# Mutating a minibinder against egg lysin

The target was egg lysin (sperm-lysin).

Target sequence: MKITWAITSTLSLLLLTGCSIKQEIKPVGMLESKEVCIIQNPAVLNNFLPVYQQALIEKGYKPILKQSPDNVNVCPITSTYTANWRWDMALYMAYANIKVYKNGVLSGEATYDSLSGSANMGKFINGEVKIKELVGQLYP

Starting binder sequence: LKYIIKELIEIQKEKAKKHYRKMLKYVKKNGGDYENSKAAKKYGRKYYKTADIVNELMDILQDYIAKGDERRAIRRIIRALQ

Backbone model:
């Protein structure tokens, strides 16, 4: 019986460190409107918001900007976001979170986190590419 | 205060880049061997310490923009630069 090598190989793959990049997508369900109100977050630096807007437009949505602070009930479909950049000879997006609310109820969420995987060279992925990927997976 | 924090970030980035370049210089002097070069390791540690300061200042900037708490921001800057 030659199962021993398969078990050993499987166990080796389970020895992953805490240095991995984490990503979680909870897709938003069916949306009955193309208008998405985004509550601006001026504390999020760099070009997150323009890229987020463009990614929505490319998927056929119509982003409408709302000033901070505002309530997630402000529109039938409202989105919030946060992101953090870090620097290691180059600037990279270390964290991003996008939330989508339908009538004030959290209905979808995308999270990208490379903070626990700081040794992972994949952390230098282009932030614009990652934002577009998250929007692509989050919105139908 | 926001522009002061931004300028401090750029100053620390330049310090970190200088340390990084010195680290690379000593790696090259040691035939590409980082691990057996005391000088390369020294400047590598200086780089990481300075890069940590850059990242702390970036966090302070983001928190200051979000909350407007000038006194907290100044206190954190002082601690980060000590």
């Amino acid at each position: 019986m030659k199962i021993t090598w398969a078990i050993t190989s499987t166990l080796s793959l389970l020895l992953l460190t805490g240095c991995s990049i984490k990503q979680e997508i909870k897709p938003v369900g069916m949306l009955e409107s193309k208008e998405v109100c985004i509550i601006q977050n001026p504390a999020v630096l760099n070009n997150f918001l323009p890229v987020y807007q463009q990614a929505l437009i490319e998927k056929g949505y119509k982003p409408i900007l709302k000033q901070s602070p505002d309530n997630v009930n402000v529109c039938p479909i409202t989105s919030t976001y946060t992101a953090n950049w870090r620097w290691d000879m180059a600037l990279y997006m270390a964290y991003a979170n996008i939330k989508v609310y339908k009538n004030g109820v959290l209905s979808g969420e995308a999270t990208y986190d490379s903070l626990s995987g700081s040794a992972n060279m994949g952390k230098f992925i282009n932030g614009e590419v990652k934002i577009k990927e998250l929007v692509g997976q989050l919105y139908p | 205060l926001k522009y002061i924090i931004k300028e401090l970030i750029e100053i620390q980035k330049e310090k970190a880049k200088k340390h990084y370049r010195k680290m690379l210089k000593y790696v090259k002097k040691n035939g590409g061997d980082y691990e057996n070069s005391k000088a390369a390791k020294k400047y590598g540690r200086k780089y990481y310490k300075t890069a940590d300061i850059v990242n702390e200042l970036m966090d302070i900037l983001q928190d200051y923009i979000a909350k407007g708490d000038e006194r907290r921001a100044i206190r954190r800057i002082i601690r980060a630069l000590q």

Every structure and outcome here was computed rather than measured, so the effects on binding are at best plausible predictions.

Mutant 1. Y47N was predicted to be unfavorable for binding. In the binder's second helix, Y47 had rested against the target's W87 and M89 and hydrogen-bonded to D88 and the M89 backbone. Asparagine only grazed M89. It was probably too short to reach this loop, and it offered no ring for packing. The starting sequence remained the working design.

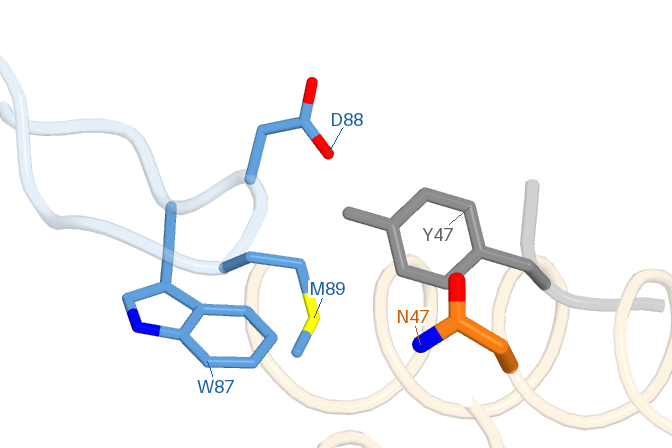
Y47N beside the target's W87, D88 and M89, with the old side chain in gray, the new one in orange and target residues in blue. The close-ups each come from a single predicted structure, whose polar contacts are dashed; a bond that most other predictions lack is treated as absent in the text.

Mutant 2. A16M, compared with the working design, came out far worse in predicted binding. A16, in the binder's first helix, had sat against the target's W87, and with methionine the complex could not be modelled reliably. An alanine touching a large ring often marks a tight space, which methionine may have overfilled.

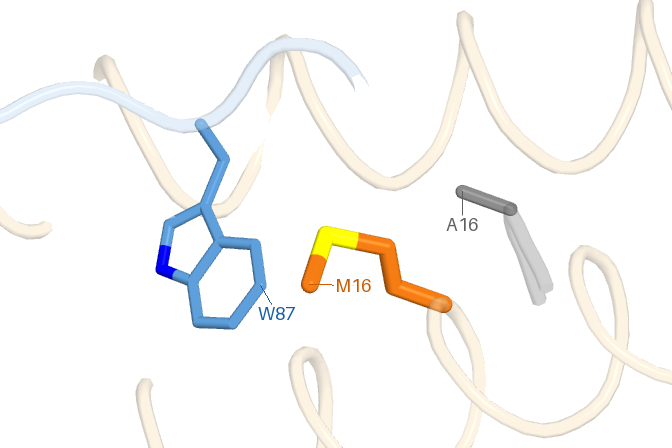
A16M and the target's W87.

Mutant 3. For predicted binding, Y47F with M58F was very harmful, and no dependable pose emerged. Phenylalanine lacked the hydroxyl that let Y47 hydrogen-bond to the target's loop. At 58, in the second helix, a rigid ring replaced a flexible chain that had lain across the target's W85, R86 and L91. Either change could have been responsible.

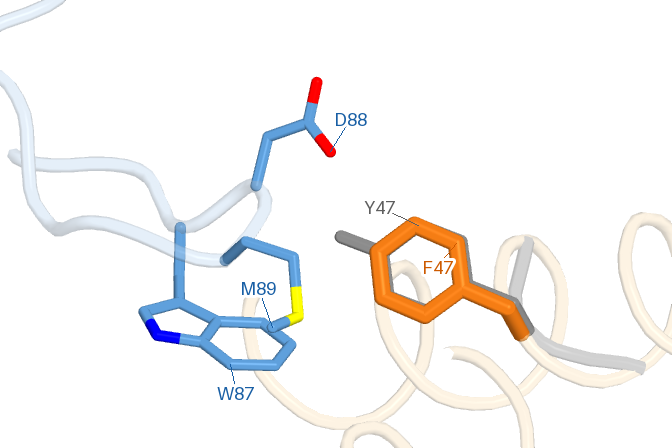
Y47F, laid onto the earlier design's pose, with the target's W87, D88 and M89.

Mutant 4. With K2Y in place, the binder roughly matched the working design in predicted binding. Neither lysine nor tyrosine at this position, near the start of the first helix, made lasting contact with the target, which probably explains the indifference. The mutation was not kept.

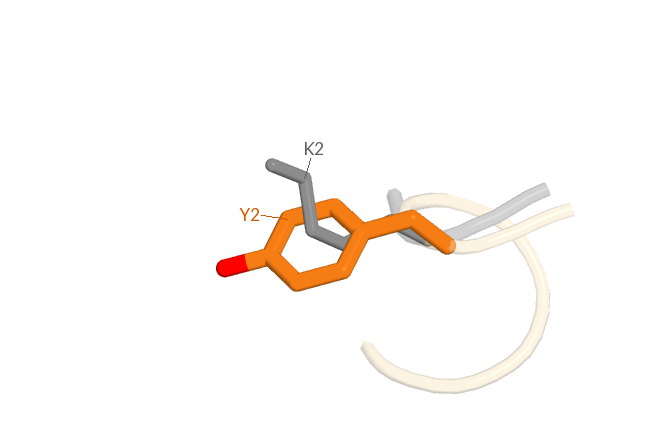
K2Y, with no target residue near enough to be drawn.

Mutant 5. Next came Y48R with A51V, which helped predicted binding. Both lay in the second helix. Y48 had made no steady contact, whereas arginine formed a salt bridge with the target's acidic D88. Valine kept alanine's contact with the target's W87 and offered more nonpolar surface. The pose shifted, and the binder's Y47 came off W87. Both mutations made chemical sense, but their contributions could not be separated. This became the working design.

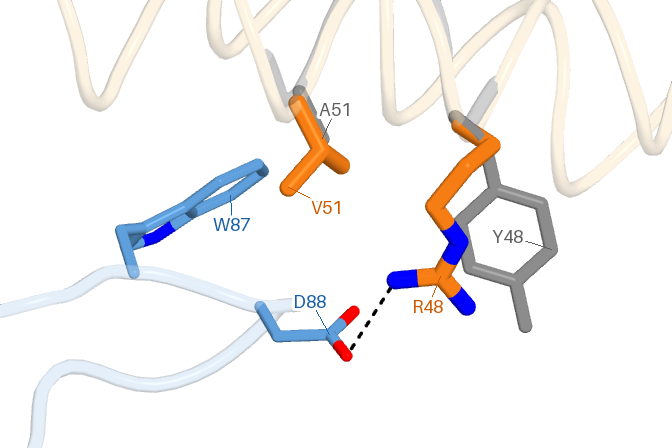
A51V and Y48R with the target's W87 and D88.

Mutant 6. Binding was modelled for Q62H, which improved it. In the second helix, Q62 had touched the target's A43 and hydrogen-bonded to N84 and the A83 backbone. Histidine kept the A43 and A83 contacts and exchanged N84 for T82, along the same strand. The pose shifted, and the binder's I65, already against A43, gained the target's P42 and L45. The ring may have satisfied the strand's polar groups while seating the helix better against that loop. Q62H joined the working design.

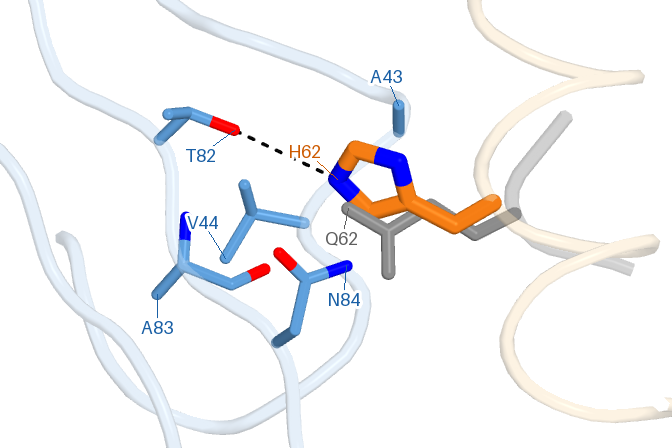
Q62H among the target's A43, V44, T82, A83 and N84.

Mutant 7. Y20E with D59F was predicted to be strongly unfavorable, leaving no credible pose. Y20, in the first helix, had covered the target's M89, a nonpolar partner poorly suited to glutamate. D59, in the second, had formed a salt bridge with the target's R86, which phenylalanine could not do. Either mismatch might have been enough.

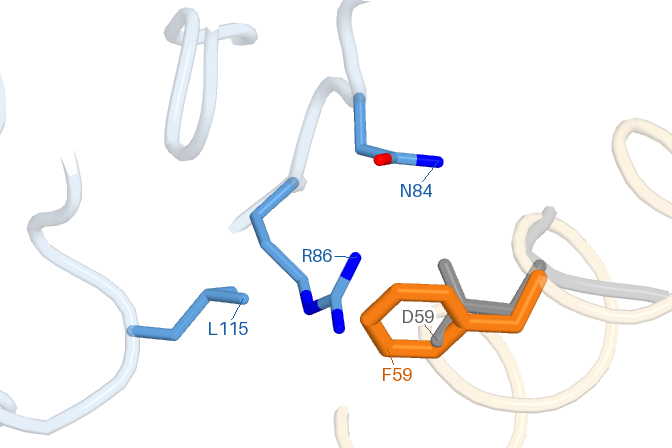
D59F, laid onto the earlier design's pose, near the target's N84, R86 and L115.

Mutant 8. N55Y, set against the working design, was far worse in predicted binding. N55, in the second helix, had leaned on the target's R86 and hydrogen-bonded to the W87 backbone. The mutant could not be placed with confidence. A backbone hydrogen bond demands precise geometry, and tyrosine was probably too large to hold a polar group where the small amide had been.

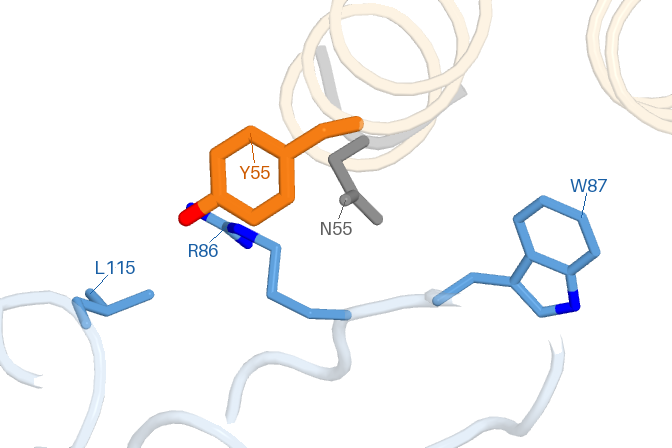
N55Y, laid onto the earlier design's pose, near the target's R86, W87 and L115.

Mutant 9. For predicted binding, L61I was inconsequential. Both side chains at this second-helix position touched L45 in a target loop. They have the same size and similar hydrophobicity, and the contact apparently tolerated the difference in branching. The working design kept leucine.

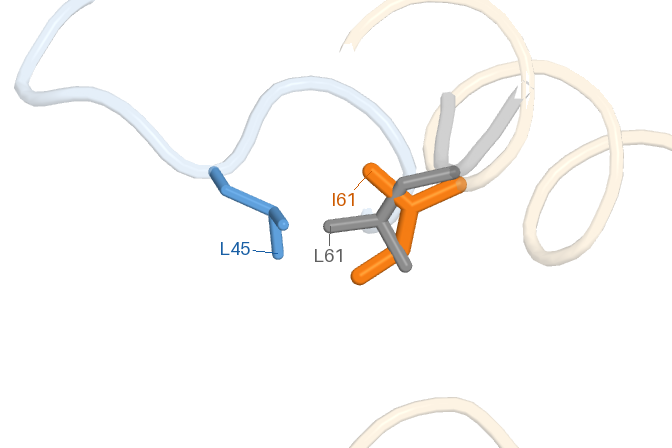
L61I and the target's L45.

Mutant 10. With R48Y and M58V in place, the binder was predicted to fall far short of the working design, and its pose became uncertain. Restoring tyrosine removed the charge that paired with the target's D88, while valine may have been too short to replace M58 against W85 and R86. The starting design had docked with Y48, which cast some suspicion on valine, although it was never tried alone.

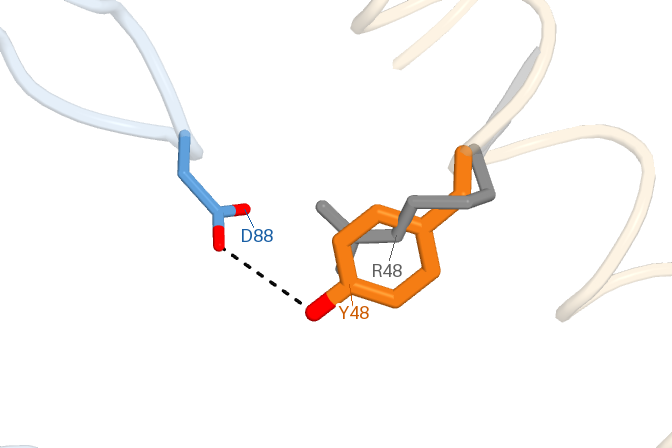
R48Y and the target's D88.

Mutant 11. Then came M58R with L61Y, which badly hurt predicted binding. Arginine traded methionine's packing on the target's W85 and R86 for a hydrogen bond to the W85 backbone, and tyrosine lost leucine's contact with L45. As the pose shifted, the binder's K17 left W87, and its H62 left A43 and T82. The new hydrogen bond was apparently poor compensation.

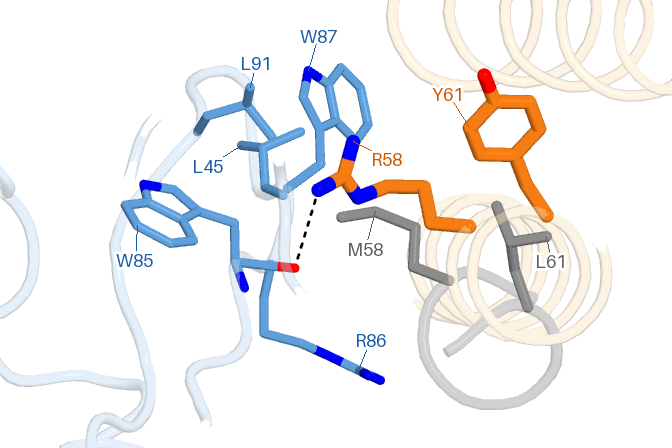
M58R and L61Y with the target's L45, W85, R86, W87 and L91.

Mutant 12. Binding was modelled for V54Q, which weakened it. Both valine and glutamine reached the target's W87 from the second helix, so the contacts alone did not explain the result. A polar amide may simply have been a poorer neighbor for the indole ring than compact, nonpolar valine.

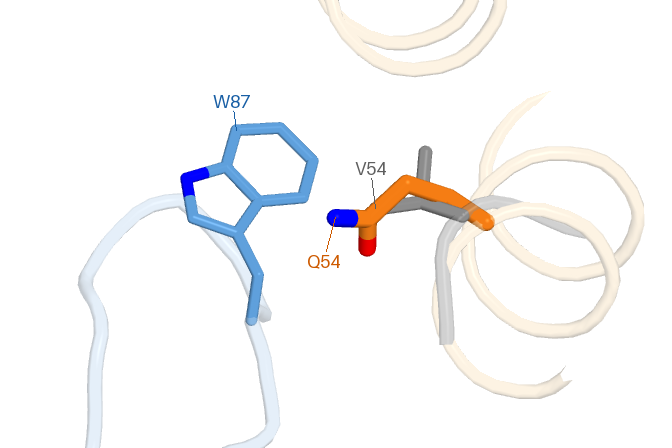
V54Q and the target's W87.

Mutant 13. R48Q with I65V was predicted to be unfavorable. Neutral glutamine gave up the salt bridge to the target's D88 and found no other steady partner. At 65, in the second helix, the smaller valine kept the target's A43 but lost P42 and L45. The binder's H62 also lost its hydrogen bond to T82. Lost charge and lost packing could both have contributed.

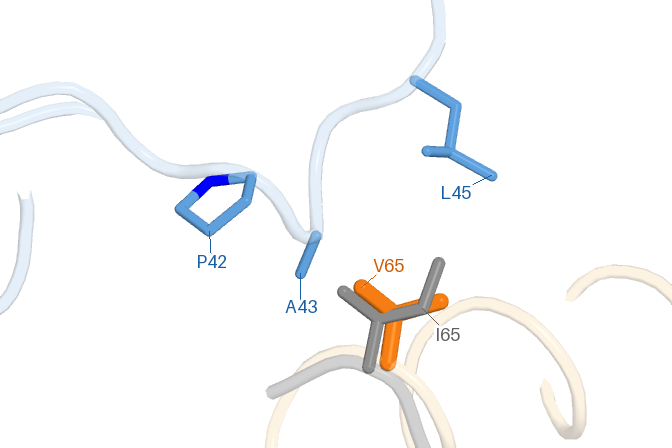
I65V with the target's P42, A43 and L45.

Mutant 14. M58K, compared with the working design, gave far worse predicted binding and no trustworthy pose. Lysine is long and flexible like methionine, but charged. It would have brought a positive group to the site against the target's W85 and the likewise positive R86. This single mutation suggested that the position needed nonpolar character as well as reach.

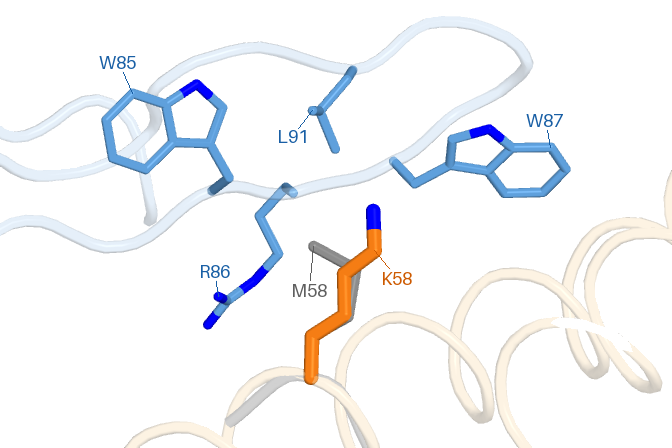
M58K, laid onto the earlier design's pose, with the target's W85, R86, W87 and L91.

Mutant 15. For predicted binding, V54T with N55V was very harmful, and the binder had no convincing placement. Threonine put a hydroxyl where valine had met the target's W87 ring, while valine at 55 could not make asparagine's hydrogen bond to the W87 backbone. Both changes echoed earlier losses at these positions, so neither could be singled out.

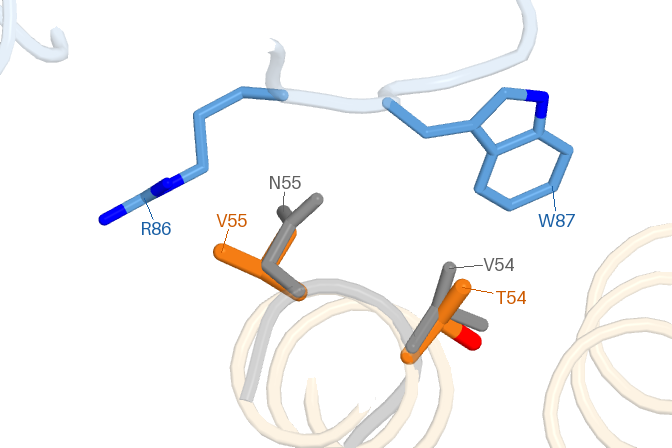
N55V and V54T, laid onto the earlier design's pose, with the target's R86 and W87.

Mutant 16. With M58L in place, the binder was predicted to perform about as well as the working design. Leucine stayed against the target's R86 but no longer reached W85, at no evident cost. An uncharged aliphatic side chain of roughly methionine's size seemed sufficient. Methionine was retained.

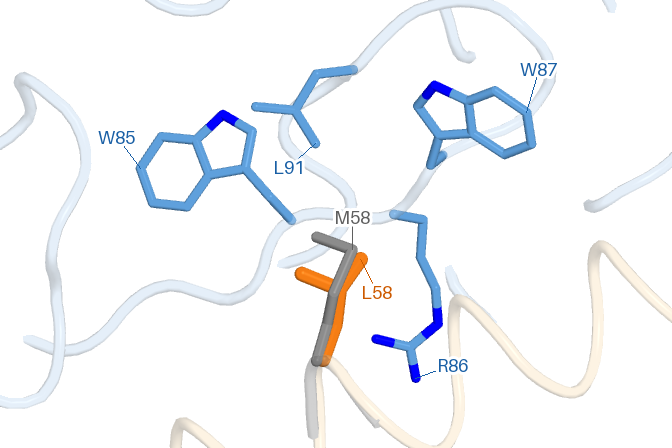
M58L with the target's W85, R86, W87 and L91.

Mutant 17. Next was K17I with I65E, which greatly hurt predicted binding. K17, in the first helix, had lain against the target's W87 and M89, but the shorter isoleucine reached only M89. Glutamate at 65 lost the largely nonpolar patch of P42, A43 and L45. The binder's L61 also left L45, and its H62 lost the hydrogen bonds to T82 and A83. This local unravelling suggested a role for I65E, though K17I may have shared the blame.

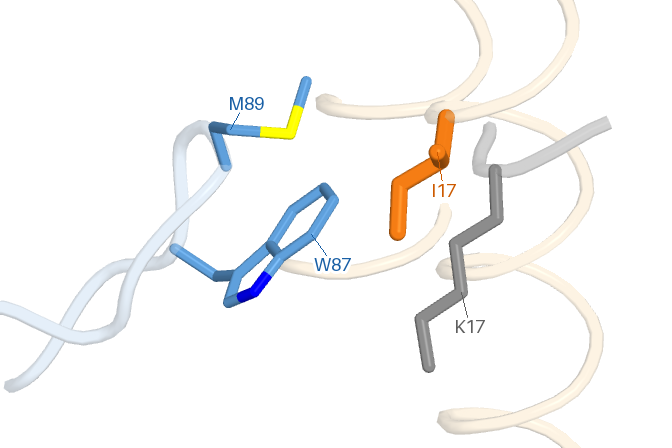
K17I with the target's W87 and M89.

Mutant 18. Binding was modelled for A16L with Y47W, which sharply weakened it and yielded no reliable complex. Leucine, like methionine earlier, may have crowded the target's W87. Tryptophan was bulkier than Y47 and lacked its hydroxyl, so it was unlikely to reproduce the hydrogen bonds to D88 and the M89 backbone. Their separate effects remained unknown.

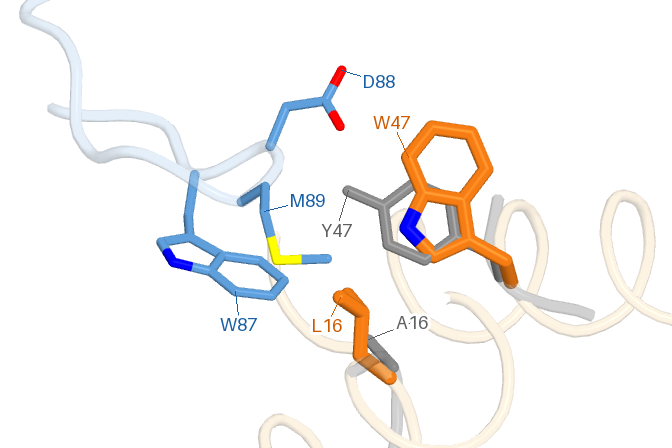
Y47W and A16L, laid onto the earlier design's pose, with the target's W87, D88 and M89.

Mutant 19. V54F with I65V was predicted to be strongly unfavorable. Phenylalanine still touched the target's W87, and valine kept P42 and A43 but again lost L45. Elsewhere, the binder's K17 left M89 and its M58 left R86. The larger ring may have disturbed the fit around W87, although its effect was not isolated from that of I65V.

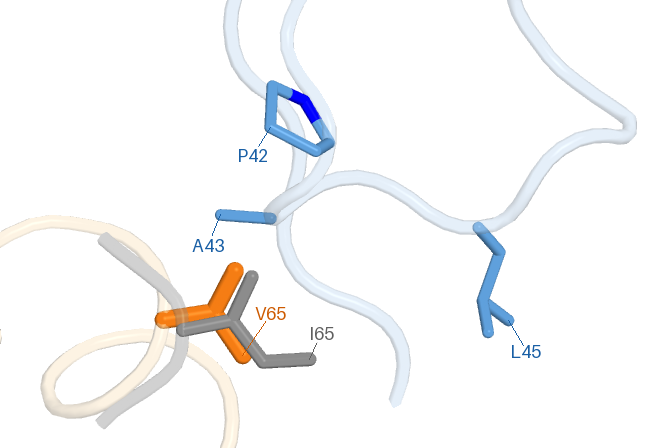
I65V with the target's P42, A43 and L45.

The best design overall was mutant 6, which carried Y48R, A51V and Q62H. Its interface was modelled with confidence, and its predicted binding was far better than that of the starting design.

Final binder sequence: LKYIIKELIEIQKEKAKKHYRKMLKYVKKNGGDYENSKAAKKYGRKYRKTVDIVNELMDILHDYIAKGDERRAIRRIIRALQ

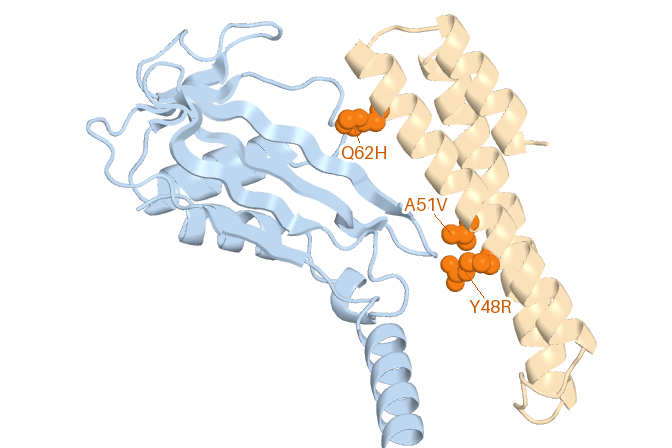
The whole final complex, with the target in pale blue, the binder in pale orange and the side chains that differ from the start as orange spheres.

The predictions favored a close fit around the target's W87, provided by the binder's K13, A16, K17, V51 and V54. Position 16 did best small, and 54 compact and nonpolar. Beside these, the binder's Y20 and Y47 covered the target's M89. The favored polar contacts were tyrosine at 47 to the target's D88 and the M89 backbone, asparagine at 55 to the W87 backbone, and histidine at 62 to T82 and the A83 backbone. The binder's R48 and D59 supplied opposite charges for the target's D88 and R86, although neither was tested alone.

Further along the second helix, the predictions favored methionine or leucine at 58 against the target's R86, leucine or isoleucine at 61 against L45, and isoleucine at 65 across P42, A43 and L45. They argued against added bulk at 16 or 55, a short side chain at 47, a polar one at 54 and a positive charge at 58. Shrinking or charging 65 also looked unwise, though that evidence came only from paired mutations.